# Side-chain changes in a minibinder against a SixA phosphatase

The target is a SixA phosphatase family protein from Echinicola.

Target sequence: MAKYLTLLRHGEAEPAHGFKGDFSRNLSDNGKYRLNRLGAILKERAMFFDISYVSSAQRTQETADIIDNYLSITNKEIKKDLYLADVDIIFDTLRTVSDEINQVILIGHNPGISGALAMLTNDFQINMTPGMMAILELHADSWEVGINRGMGTLKEVIQ

Starting binder sequence: MSEARRRYVEEELREMEEQFSPAFIAYLRREFAEYARRRGLRYGEGEEAEAFVEFALKKILEF

Folding the sequences together gives this model.
Amino acid sequence: MAKYLTLLRHGEAEPAHGFKGDFSRNLSDNGKYRLNRLGAILKERAMFFDISYVSSAQRTQETADIIDNYLSITNKEIKKDLYLADVDIIFDTLRTVSDEINQVILIGHNPGISGALAMLTNDFQINMTPGMMAILELHADSWEVGINRGMGTLKEVIQ
Amino acid sequence: MSEARRRYVEEELREMEEQFSPAFIAYLRREFAEYARRRGLRYGEGEEAEAFVEFALKKILEF
Repeated sequence: MAKYLTLLRHGEAEPAHGFKGDFSRNLSDNGKYRLNRLGAILKERAMFFDISYVSSAQRTQETADIIDNYLSITNKEIKKDLYLADVDIIFDTLRTVSDEINQVILIGHNPGISGALAMLTNDFQINMTPGMMAILELHADSWEVGINRGMGTLKEVIQ
Repeated sequence: MSEARRRYVEEELREMEEQFSPAFIAYLRREFAEYARRRGLRYGEGEEAEAFVEFALKKILEF
């Protein structure tokens, strides 16, 4: 049936010391606070996801952990390839999703996650901020067809 | 540029290559090139690498 893709950019994170520290950056207190407010909204709406794809960075995993407290996710995949992934990698991941799956969340990073949103909606004015959730309806019965330029409609943004 | 600063820059470039994909590093280099072009910046040997490292350290905090 209808395919829904939710894109979530990780919450606000602490700065890193050097390049080596980037992978391990934690969420800031404000980042955690805002994600818990997002989670409460998701719980009130009885939101659920069939599968989550989460970048292996600390800040994306912490984001996923907070969201997990508020809703049901049937399967979770933590993927190193999603760490600072570009649009091509994000699309490759999403195009291989089984067509039996209808509700996907991907938790990732800019610039790739904003690029994916822009490409799917064919609207390059949109930029995802920390902790921003974008809910897309895909105009296809398959992920392979639906994950292409202009095939998505932005249904809602939750911040 | 001092020997200590050169070793620092070399270490940071090595860490960048260990932590990030070639595609993401290429993205950072394109962003740096755009930044330098818009400001008319020109660099001597070694100075460009240092400027890139400093740019990239600030830039990655946006992600």

Every structure and effect described here was computed, and none was confirmed by experiment.

## 1. Phe24→Gln

The predicted effect of Phe24→Gln on binding was unfavorable. In the binder's second helix, phenylalanine had rested against target Leu84. Glutamine kept that contact and hydrogen-bonded to the leucine's backbone, but binder Phe20 and Phe63 lost some of their contacts. The new bond apparently did not repay the loss of a nonpolar side chain.

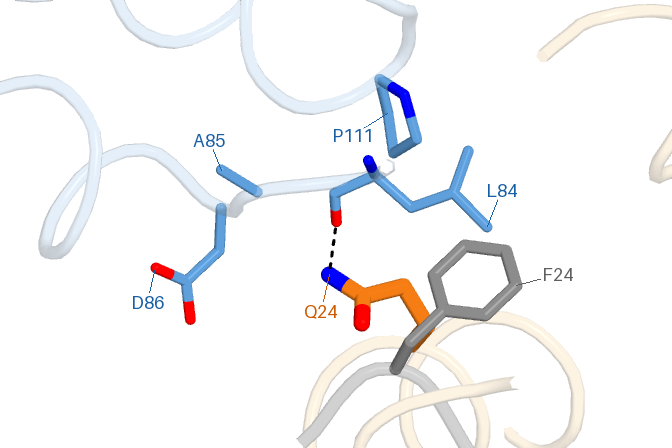
Phe24→Gln near target Leu84, Ala85, Asp86 and Pro111, with the old side chain gray, the new one orange and target residues blue. In every panel, a dashed line is a polar contact in that particular model; some don't hold up in repeat predictions, and the text doesn't count them.

## 2. Gln19→Glu

After Gln19→Glu, modelled binding stayed about level with the parent sequence. Both side chains lay against target Lys20 from the binder's first helix. Glutamate formed no salt bridge with the lysine, which may explain why its charge brought no benefit.

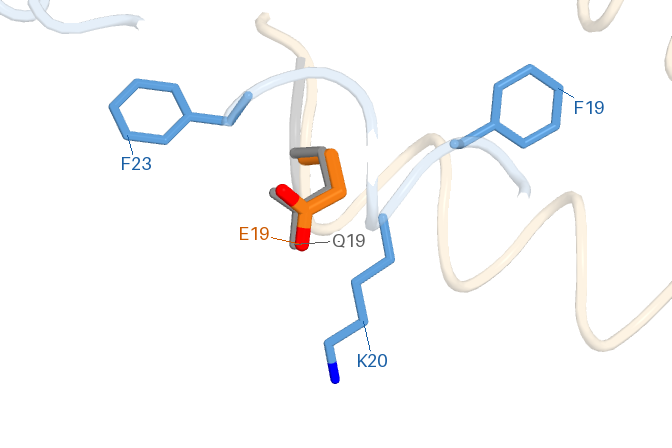
Gln19→Glu beside target Phe19, Lys20 and Phe23.

## 3. Glu12→Ile

With Glu12→Ile, the binder was predicted to bind far less tightly. This first-helix position touched target Phe19 both before and after, so the contacts did not explain the drop. A β-branched residue may have suited the helix less well.

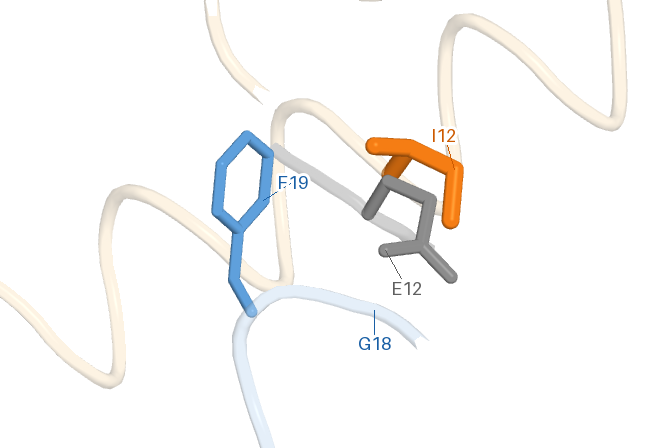
Glu12→Ile near target Gly18 and Phe19.

## 4. Tyr27→Arg

Tyr27→Arg was computed to be strongly unfavorable. Arginine, like tyrosine, reached from the second helix to target Pro111. Proline's ring offers a nonpolar surface and no partner for a charge, so it probably made a poor neighbor for arginine.

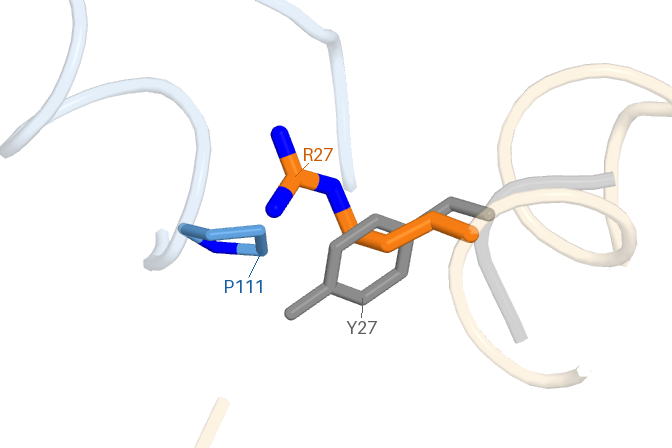
Tyr27→Arg against target Pro111.

## 5. Ala23→Ser

Predicted binding hardly moved after Ala23→Ser. Alanine, in the second helix, only grazed target Asp86, and serine did the same. The added hydroxyl gained no hydrogen bond to the target, consistent with a position at the rim of the interface.

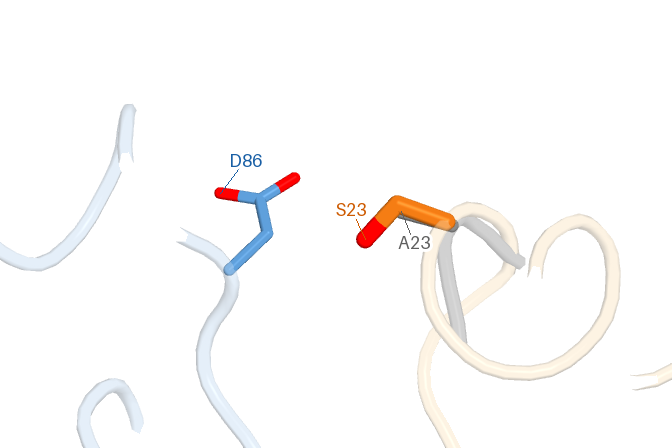
Ala23→Ser near target Asp86.

## 6. Phe63→Met

The binder carrying Phe63→Met was expected to hold the target less tightly. This C-terminal residue kept its backbone hydrogen bonds to target His10 and Arg59, added one to His109, and still lay against Leu84, Asn110 and Pro111. Binder Phe20, however, lost touch with target Asp22. A flexible chain may have filled the terminal site less well than a rigid ring.

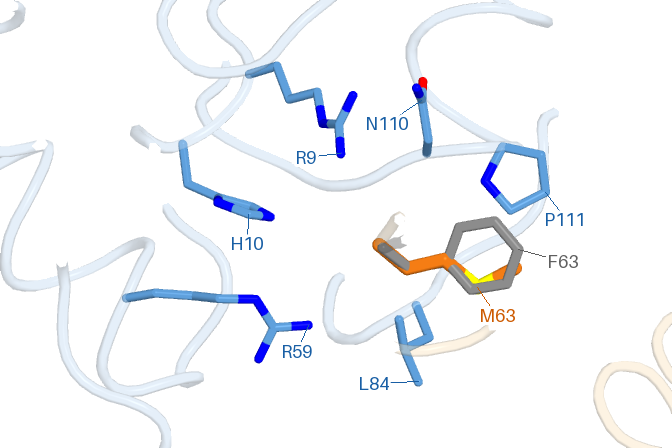
Phe63→Met among target Arg9, His10, Arg59, Leu84, Asn110 and Pro111.

## 7. Ile60→Phe

The prediction for Ile60→Phe was sharply unfavorable. From the third helix, isoleucine had packed against target Phe19 and Asp22. Phenylalanine retained both, reached Leu84 and gained a backbone hydrogen bond to Arg25, while binder Phe20 lost its contact with Asp22. The larger ring may have crowded its neighbors despite touching more of the target.

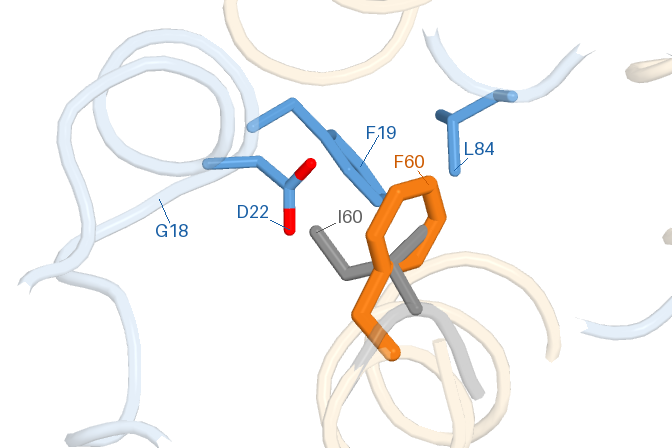
Ile60→Phe among target Gly18, Phe19, Asp22 and Leu84.

## 8. Ile60→Lys

Ile60→Lys sent modelled binding steeply downward. Lysine traded the packing against target Phe19 and Asp22 for a hydrogen bond to the Ala16 backbone, and brought its positive charge close to Arg25. Binder Phe63 also lost its hold on target Arg59, Asn110 and Pro111. Together, the two variants suggested that position 60 needed a compact, nonpolar side chain.

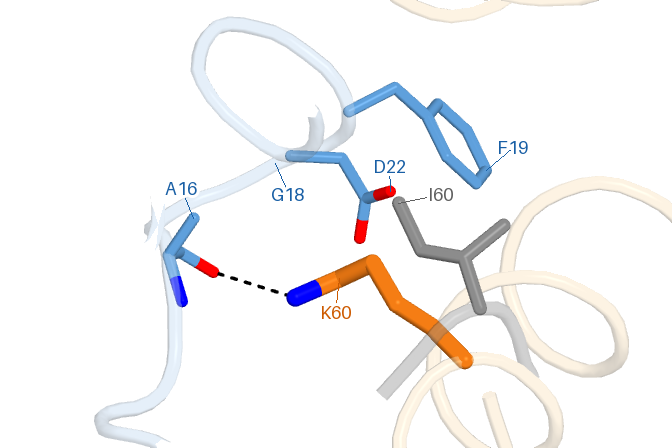
Ile60→Lys near target Ala16, Gly18, Phe19 and Asp22.

## 9. Ala56→Pro

Following Ala56→Pro, much weaker binding was predicted. Alanine had sat against target Phe19 from within the third helix, whereas the variant could not be placed on the target with confidence. Proline lacks a backbone amide hydrogen and probably distorted this helix.

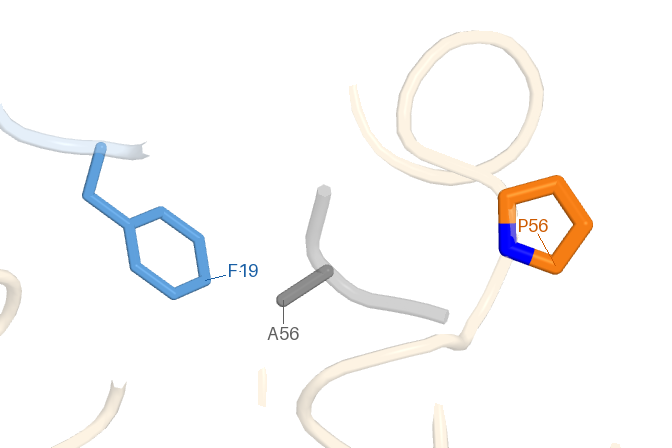
Ala56→Pro beside target Phe19, with the variant laid onto the parent's pose.

## 10. Leu61→Gln

Leu61→Gln was computed to favor binding. Near the end of the third helix, leucine had touched target Pro15 and made a backbone hydrogen bond to Arg25. Glutamine preserved both, and also packed against Ala16 and hydrogen-bonded to its backbone. Binder Ile60 gained a backbone bond to target Arg25 as well. The amide seemingly suited this loop by adding a polar link without sacrificing packing. This variant became the parent sequence.

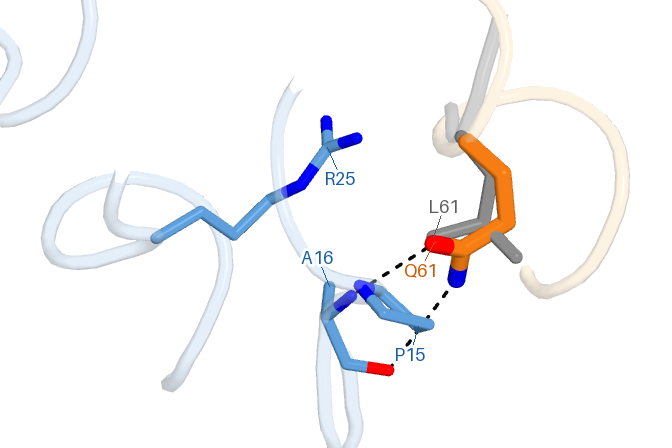
Leu61→Gln beside target Pro15, Ala16 and Arg25.

## 11. Gln19→Ala

Predicted binding moved upward with Gln19→Ala. In the new parent, glutamine touched target Phe19 and Lys20, and alanine did likewise. Binder Glu15 now packed against that lysine and Glu18 formed a salt bridge with it, while Val53 met target Phe19 and Ile60 left target Asp22. The smaller side chain may have made room for the lysine to approach the first helix. The change was carried forward alongside Gln61.

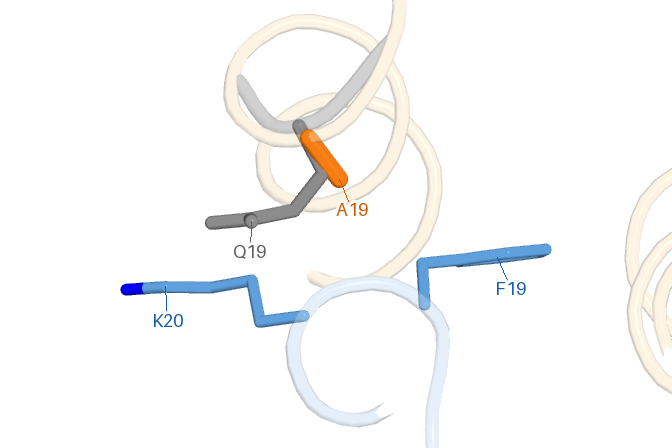
Binder Gln19→Ala against target Phe19 and Lys20.

## 12. Ala19→Phe

With Ala19→Phe, the binder was expected to bind less tightly than its parent. The new ring touched target Lys20 but not target Phe19, and the salt bridge from binder Glu18 disappeared. Bulk here probably obstructed the arrangement that alanine had allowed.

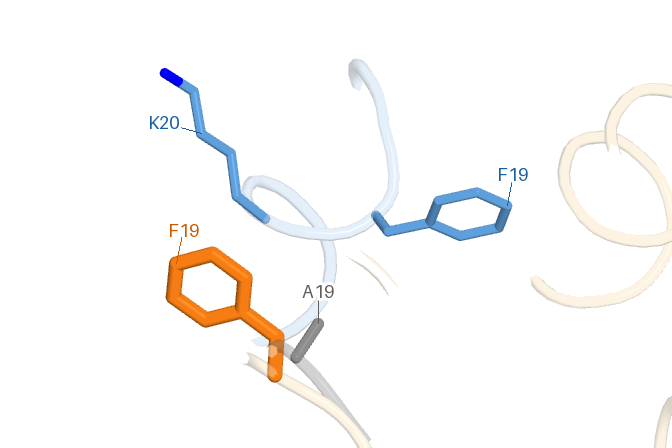
Binder Ala19→Phe beside target Phe19 and Lys20.

## 13. Tyr27→Leu

The computed effect of Tyr27→Leu was roughly neutral. Leucine took over tyrosine's packing against target Pro111. Set beside the arginine result, this suggested that an uncharged, hydrophobic surface mattered more than an aromatic ring or a hydroxyl.

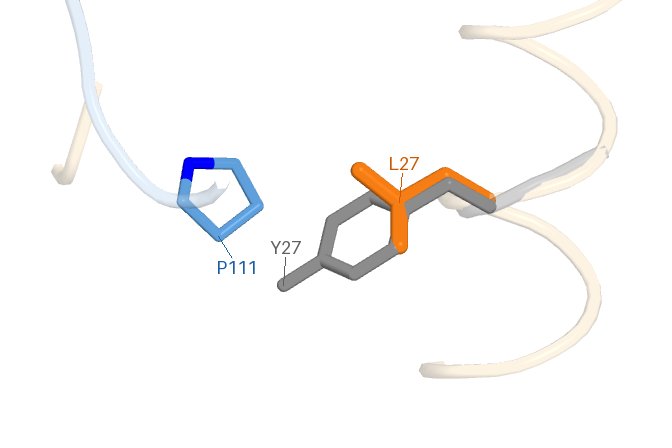
Tyr27→Leu against target Pro111.

## 14. Phe20→Leu

Modelled binding declined after Phe20→Leu. From the loop between the binder's first two helices, phenylalanine had contacted target Phe19, Asp22, Tyr83 and Leu84. Leucine lost Asp22 and only brushed the others, and binder Val53 slipped off target Phe19. Leucine was apparently too small to span this site.

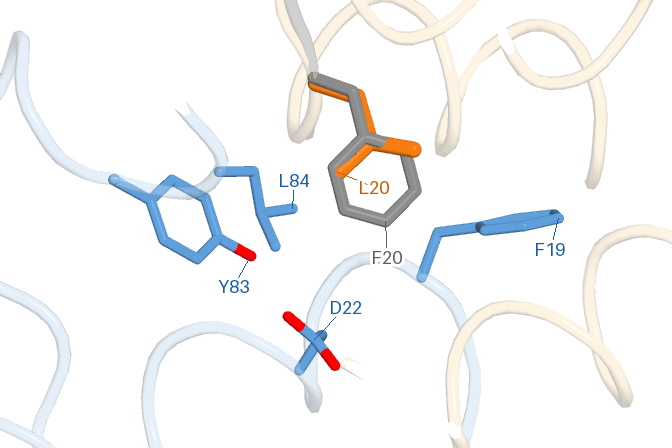
Phe20→Leu among target Phe19, Asp22, Tyr83 and Leu84.

## 15. Phe24→Tyr

Following Phe24→Tyr, a looser hold on the target was predicted. Tyrosine packed against target Leu84 as phenylalanine had, and the contacts offered no clear cause. As with glutamine, a polar group may have been unwelcome beside the leucine.

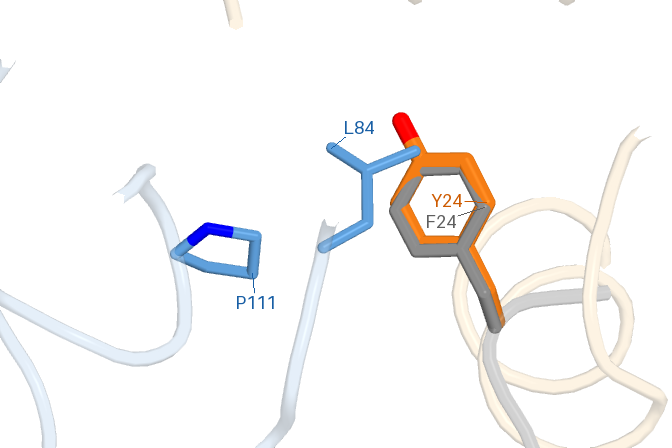
Phe24→Tyr near target Leu84 and Pro111.

## 16. Phe24→Pro

Phe24→Pro was predicted to be about neutral, and the parent sequence was retained. Proline kept the contact with target Leu84. Elsewhere, gains such as binder Ala23 against target Asp86 accompanied losses such as binder Phe63 against target Asn110. Proline is nonpolar and is often tolerated near the start of a helix, which may explain why it could stand in for phenylalanine.

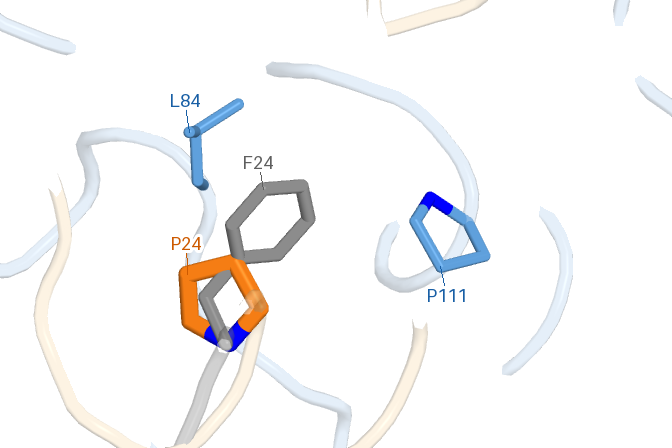
Phe24→Pro near target Leu84 and Pro111.

## The resulting design

The best design carried Leu61→Gln + Gln19→Ala. It was predicted to bind far better than the starting sequence, with a confidently modelled interface.

Final binder sequence: MSEARRRYVEEELREMEEAFSPAFIAYLRREFAEYARRRGLRYGEGEEAEAFVEFALKKIQEF

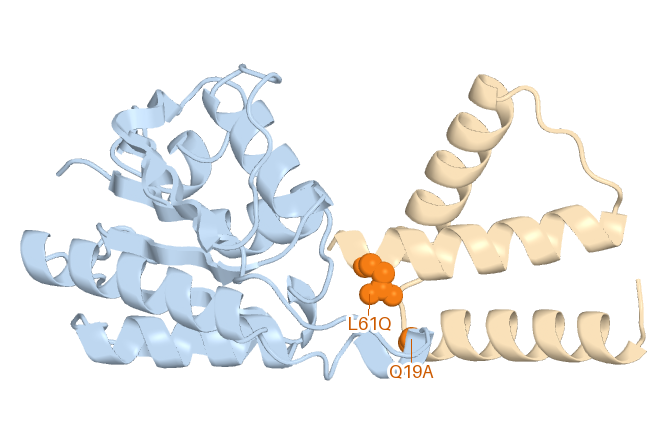
The final complex, with the target pale blue, the binder pale orange and the side chains that differ from the start as orange spheres.

## What the predictions favor

The predictions favor a largely nonpolar surface around target Phe19, supplied by binder Met16, Ala19, Phe20, Val53, Ala56, Leu57 and Ile60. Position 20 did better with an aromatic ring than with leucine, while position 60 preferred compact isoleucine to bulk or positive charge. Target Leu84 favored a nonpolar partner at binder position 24, either phenylalanine or proline, and target Pro111 accepted tyrosine or leucine at position 27.

At the binder's C-terminus, the backbone of residues 60 to 63 hydrogen-bonded to target Arg9, Arg25 and Arg59. Here the predictions favor glutamine at 61, reaching the target's Ala16 backbone, and phenylalanine at 63, against target Asn110 and Pro111. On the first helix they favor a small residue at 19, with binder Glu18 free to pair with target Lys20.

They weigh against isoleucine at binder position 12, phenylalanine at 19, polar groups at 24, arginine at 27 and proline at 56. An added hydrogen bond was not enough in itself, and accompanied a predicted gain only where the existing packing survived.